# Minibinder substitutions against a Desulfonauticus ATPase domain

The target is a histidine kinase-like ATPase domain-containing protein from Desulfonauticus.

Target sequence: MNLKIFKYNFFLKVSFYADLNCIASVMECVLDFLKGWNIDVSDFKLNLILREALNNAIIHGARLDKKKKILFWLKKEKKRLYFFIRDPGAGFNFLSFGKKPEEFCPRGWGIYLIRHYSSGCRFFYPGNKFLFWVDLEESKKNRL

Starting minibinder: EEPISEKEFKKAKKKLKKAVKEQGADEDIMLEIFRQILKEMGIELSEEEVETLFQPAYIIILA

The two are predicted to dock like this:
């Protein structure tokens, strides 16, 4: 497992090879980092959407080529957490992004799930850069 | 210790946002402008650190 980590008290960046076995380590790093900010984000929701985004980048972006790298960063601004993933792929046509998948849509169900459970998300041209965010509403009391 | 504070990052990002509005969103140009902003603020960072901090500044501005 080979993660390259840049850590500031306001920003986390992780670079790693496109290996599905790295996801658990990235998730652990993220959860530990969020504890340092005293952020009580639902572990179920975060695990669901962030794991799905990382899976998508490795499987579809890097096509399981373990010699290619995935870039991830996390930043808090006011009451919002931004999660960014850049895969090494050439991108894709994301104009239909977020709609319920049709007959054949290799990224559709994962991205649909993220759009449903995140506070918002966006691809950047050419489609290998994905941003999603979670608004830090009052969730700590309501989760008990 | 932190090579750049969150206040310094926010100031640099604000200056970068102005440049994006005036000159457009070309990533390579904006990276160079971000590097110059940090230098003018007296913040010494490695090239890798500049590039690393540029990413959240640039992407959040575009979002």
């Amino acid at each position: 497992m080979n993660l390259k980590i840049f850590k500031y008290n306001f920003f986390l960046k992780v670079s790693f090879y496109a290996d599905l076995n790295c996801i658990a380590s990235v998730m652990e790093c993220v959860l530990d980092f969020l504890k340092g900010w005293n952020i009580d984000v639902s572990d179920f929701k975060l695990n669901l959407i962030l794991r799905e985004a990382l899976n998508n980048a490795i499987i579809h972006g890097a096509r399981l080529d373990k010699k290619k790298k995935i870039l991830f960063w996390l930043k808090k601004e006011k009451k919002r957490l931004y999660f960014f993933i850049r895969d090494p792929g050439a991108g894709f046509n994301f104009l239909s992004f977020g709609k319920k998948p049709e007959e054949f849509c290799p990224r559709g169900w994962g991205i649909y799930l993220i759009r449903h459970y995140s506070s918002g998300c966006r691809f950047f041209y050419p489609g290998n850069k994905f941003l999603f965010w979670v608004d830090l509403e009052e969730s700590k009391k309501n989760r008990l | 210790e932190e090579p750049i504070s969150e206040k310094e990052f926010k100031k640099a990002k604000k200056k970068l946002k102005k440049a994006v509005k005036e000159q457009g969103a070309d990533e390579d140009i904006m990276l160079e402008i971000f590097r110059q902003i940090l230098k003018e603020m007296g913040i010494e960072l490695s090239e890798e650190e500049v590039e690393t901090l540029f990413q959240p500044a640039y992407i959040i501005i575009l979002a």

All structures and binding effects described here come from computation, and none has been measured.

## The target's Y8–F10 patch and the W73 strand

Trial 1 pairs E6K in binder helix 1 with L53M in helix 3, and computed binding goes down. Binder E6 rests against target F10, whereas the lysine only grazes that loop. The methionine reaches target F6 and Y8 but gives up the leucine's contact with F10. A looser hold on F10 may outweigh the new backbone hydrogen bonds from binder I4 and S5 to target Y8. The starting design remains the parent sequence.

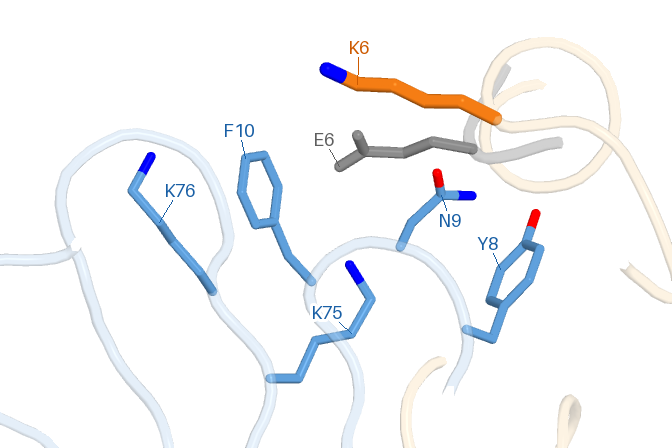
E6K near target Y8, N9, F10 and K75, with the old side chain in gray, the new one in orange and target residues in blue. Dashes in these pictures mark polar contacts in a single prediction; the text counts only contacts that most of the models share.

Trial 2 combines P3M in the binder's N-terminal loop with I60Y in helix 3, and scores far below the parent sequence. Binder P3 lies against target Y8, and I60 nestles among target W73, K75, E77 and Y82. The variant cannot be placed reliably on the target. Tyrosine may be too bulky at position 60, though P3M could also be responsible.

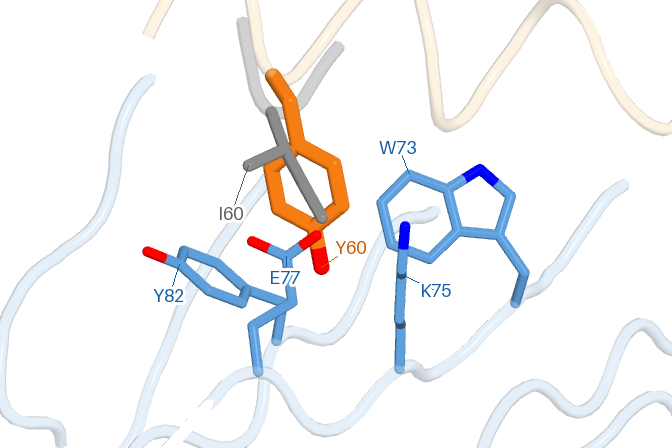
I60Y with target W73, K75, E77 and Y82.

In trial 3, the loop substitution E2G leaves computed binding essentially unchanged. The glutamate touches target Y8 and N9 and hydrogen-bonds to the N9 backbone, while glycine merely brushes Y8. These contacts appear dispensable, but removing them offers no gain, so E2 stays.

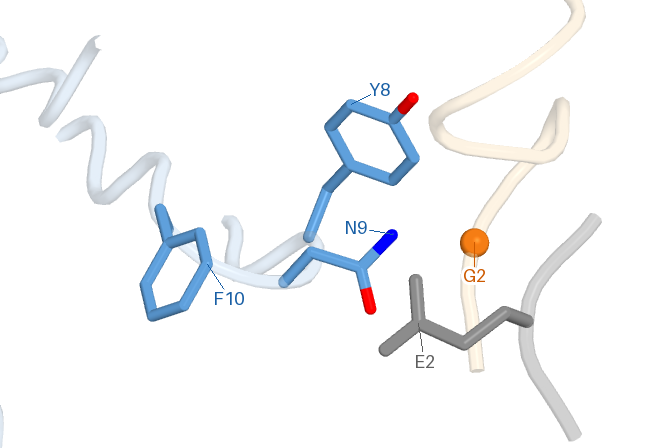
E2G beside target Y8, N9 and F10.

Trial 4 puts T52S and P56F into helix 3, and computed binding goes down sharply. Binder T52 contacts target F6, F11 and K13, hydrogen-bonding to the lysine, and P56 sits against target F11 and W73. No dependable binding arrangement emerges for the variant. Serine lacks threonine's methyl group and phenylalanine needs much more room than proline, so lost packing and crowding are both plausible.

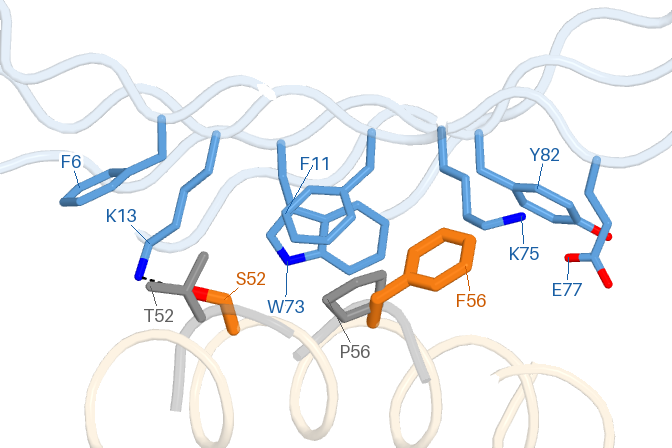
P56F and T52S among target F6, F11, K13, W73 and K75.

The substitutions of trial 5, E2V and P56Q, are predicted to diminish binding. The valine touches target F6 and Y8 but loses N9. The glutamine still meets target F11 and W73, now presenting a polar amide to their rings. Binder I4, S5 and F9 gain contacts with target Y8, while P3 loses Y8 and F9 loses target K75. Since position 2 tolerates glycine, the glutamine is the likelier liability, although it is not tested alone.

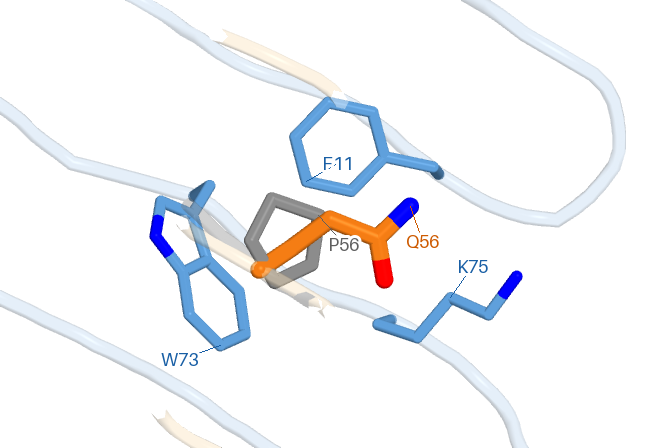
P56Q next to target F11, W73 and K75.

## Helix 1 and target E77

Trial 6 introduces S5Y in the loop and K13F in helix 1, and scores well below the parent sequence, a large drop. Binder S5 only skims target F10, but binder K13 forms a salt bridge with target E77, which phenylalanine cannot do. With the variant's position on the target uncertain, the lost charge is only a possible explanation.

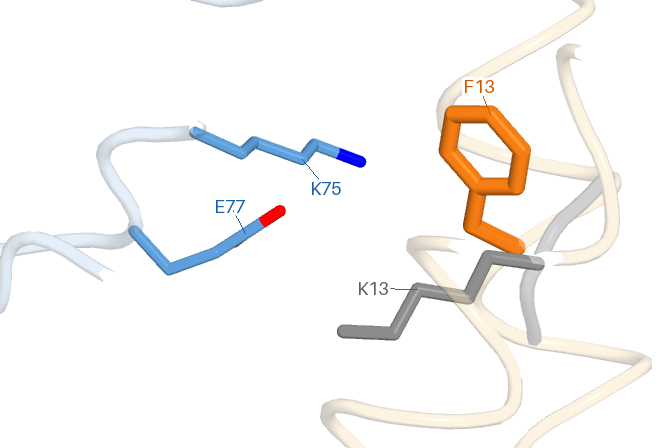
K13F with target K75 and E77.

## Helix 3 across the target's sheet

Trial 7 makes E48L and I59T, and computed binding goes down. Leucine keeps the contact with target F6 but cannot form the glutamate's salt bridge to target K4. Threonine touches the same target residues as isoleucine: W73, F84, F124 and L131. A smaller, more polar side chain probably suits this hydrophobic cluster less well, though either substitution could account for the loss.

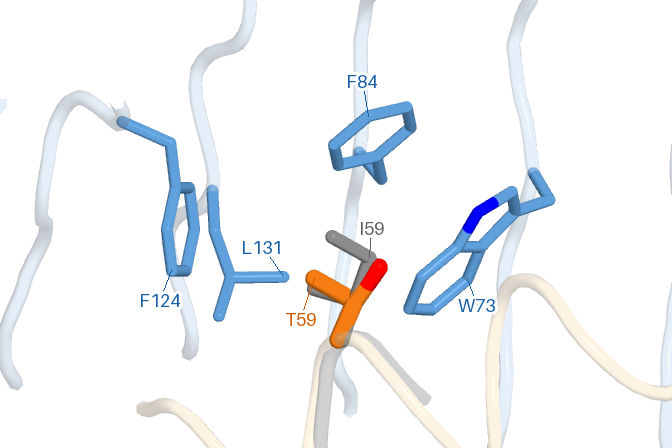
I59T amid target W73, F84, F124 and L131.

In trial 8, Q36E in helix 2 and P56I in helix 3 are predicted to boost binding. Position 36 has no lasting target contact with either residue. Isoleucine retains proline's contacts with target F11 and W73 and adds K75. Nearby, binder L53 moves from target Y8 to F11, and binder Q55 gains a hydrogen bond to W73. Isoleucine plausibly fills this aromatic site better and restores a backbone NH to the helix, but its effect is not separated from that of Q36E. Both enter the parent sequence.

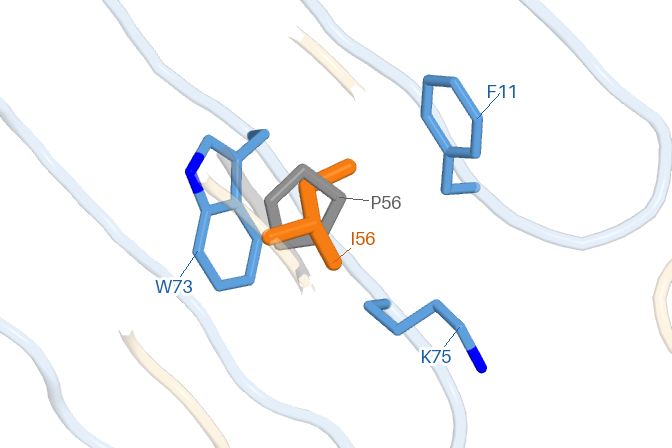
P56I with target F11, W73 and K75.

Trial 9 tests E48Y alone, and it scores above the parent sequence. The glutamate's salt bridge to target K4 gives way to contact with target F6 and a hydrogen bond to target K13, and binder L53 regains target Y8. Tyrosine seems to suit this spot by offering a ring to the phenylalanine and a hydroxyl to the lysine. E48Y is carried forward.

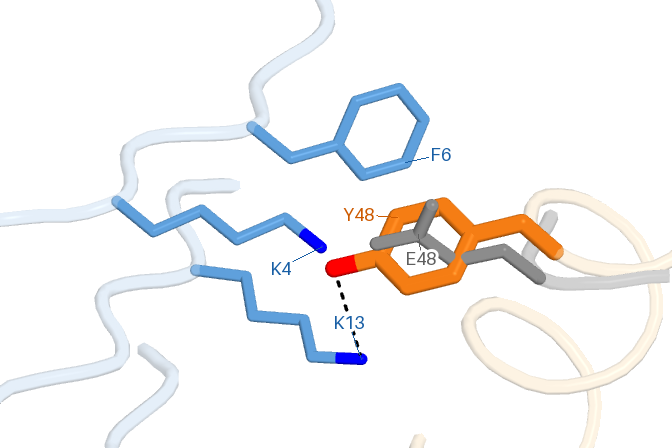
E48Y near target K4, F6 and K13.

With K10Q in helix 1 and Q55E in helix 3, trial 10 sees computed binding go up. Binder K10 has no persistent partner, whereas the glutamine hydrogen-bonds to target E77. Glutamate at 55 preserves the hydrogen bond to target W73, touches target F84 and forms a salt bridge with target R86. Binder E27 also recovers its salt bridge to target K129. Each substitution adds a complementary polar contact, so either or both may help, and both join the parent sequence.

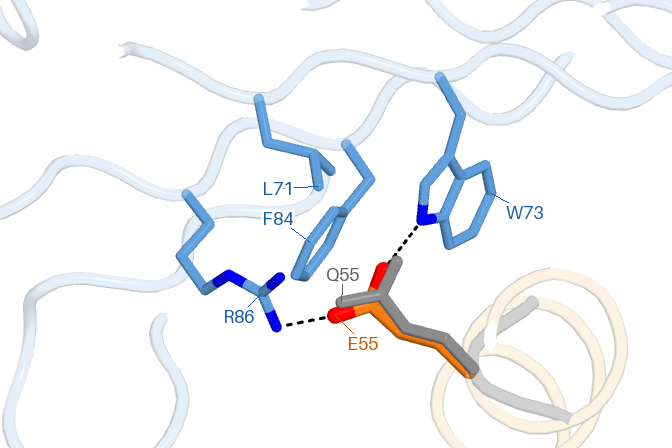
Q55E with target L71, W73, F84 and R86.

## The N-terminal loop and the rim of the interface

Trial 11 combines E2D with E27W in helix 2, and computed binding holds about level. Aspartate keeps the glutamate's contacts with target Y8 and N9 and adds a further hydrogen bond to N9. Tryptophan loses the salt bridge to target K129 and finds no stable replacement. The effects could be small or could cancel, and neither substitution is kept.

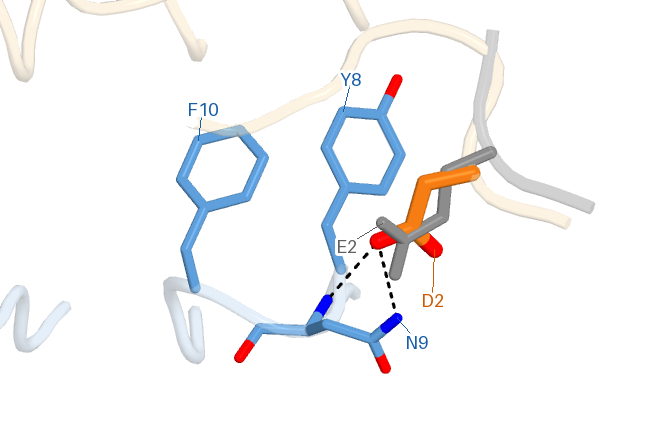
E2D, from the variant that also carries E27W, beside target Y8, N9 and F10.

Trial 12 isolates E2D, which scores about the same as the parent sequence and is not adopted. The extra hydrogen bond to target N9 reappears with no evident benefit. This suggests that the K129 salt bridge lost in trial 11 is also worth little.

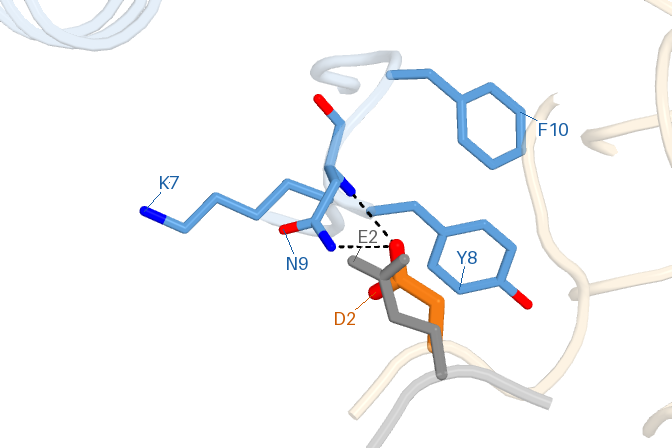
E2D alone, with target K7, Y8, N9 and F10.

Trial 13 brings together S5N in the loop and E49K in helix 3, and is predicted to diminish binding. Position 5 stays in glancing contact with target F10. Lysine at 49 still touches target F6 but lacks the glutamate's hydrogen bond to target Y8. The loop also loosens, with binder E2 leaving target N9 and I4 leaving Y8. A weaker hold around Y8 may explain the result, and the parent sequence stands.

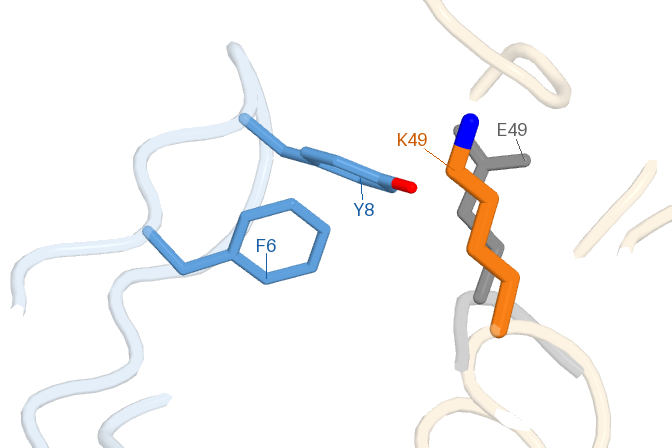
E49K next to target F6 and Y8.

For P3D and K13R in trial 14, computed binding goes down. Arginine maintains the binder's salt bridge to target E77. Aspartate scarcely reaches target Y8, where proline lies against the ring, and binder E2 loses both Y8 and N9. The contacts point to a displaced loop, without ruling out a cost from arginine. Both substitutions are discarded.

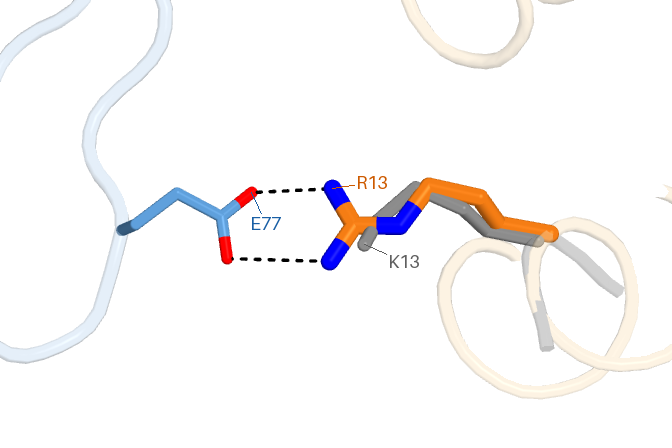
K13R facing target E77.

Trial 15, E27D, makes no appreciable difference to computed binding. The shorter aspartate fails to sustain the salt bridge to target K129, again suggesting that this pair contributes little. E27 remains.

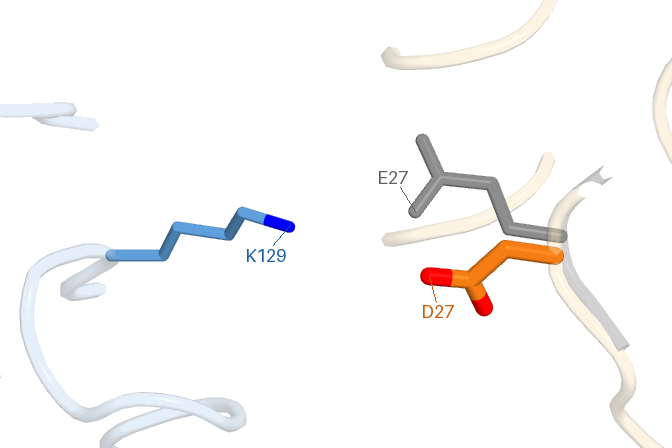
E27D near target K129.

In trial 16, P3N and T52I score on a par with the parent sequence and are not retained. Asparagine exchanges proline's contact with target Y8 for a backbone hydrogen bond to it. Isoleucine keeps threonine's contacts with target F6, F11 and K13 but loses the hydrogen bond, and binder L53 leaves Y8. Threonine's hydroxyl seems unnecessary in this combination.

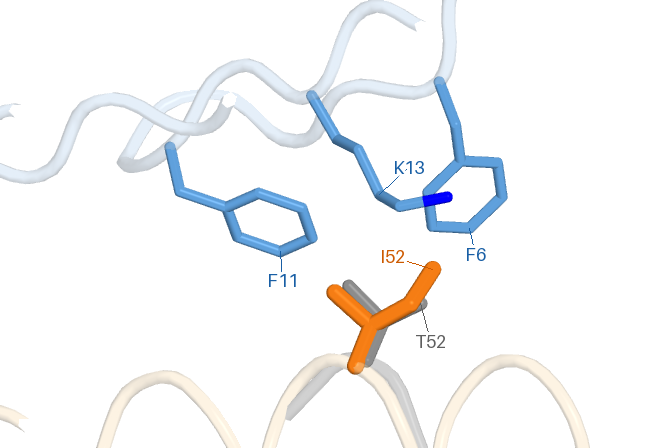
T52I among target F6, F11 and K13.

## The resulting interface

The best design comes from trial 10 and carries K10Q, Q36E, E48Y, Q55E and P56I. Its predicted binding is far above that of the starting design, and its interface is modelled with confidence.

Final minibinder: EEPISEKEFQKAKKKLKKAVKEQGADEDIMLEIFREILKEMGIELSEYEVETLFEIAYIIILA

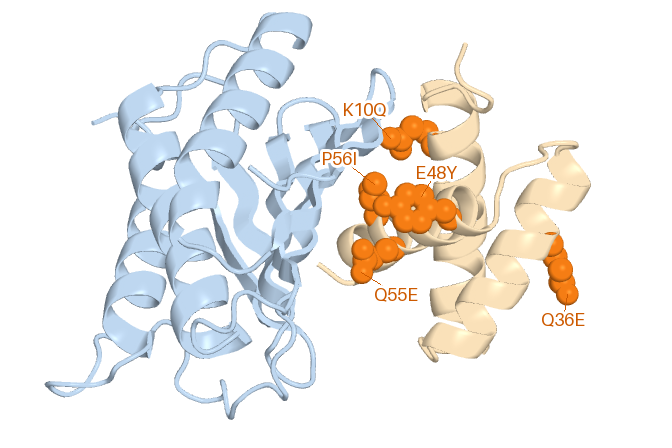
The whole final complex, with the target in pale blue, the binder in pale orange and side chains that differ from the start as orange spheres.

The predictions favor a binder that lays helix 3 across the aromatic face of the target's sheet. Its core is aliphatic: L53 against target Y8, F10 and F11, I56 against F11 and W73, I59 in the W73, F84, F124 and L131 cluster, and I60 beside W73 and Y82. Binder position 52 appears to accept a branched side chain, either threonine or isoleucine. The clearest single gain is tyrosine at 48, meeting target F6 and K13.

Around this core, the favored design uses glutamates at 49 and 55 to engage target Y8 and R86, and Q10 and K13 to engage target E77. Binder E6 and F9 cover target F10 and K75, and the N-terminal loop stays against target Y8. Binder positions 2 and 27 are comparatively forgiving.

The predictions disfavor variants with aromatic bulk at binder positions 56 or 60, polar residues at 56 or 59, lysine at 6 or 49, aspartate at 3, or no positive charge at 13. Each of these changes comes paired with another substitution, so they are cautions rather than firm rules.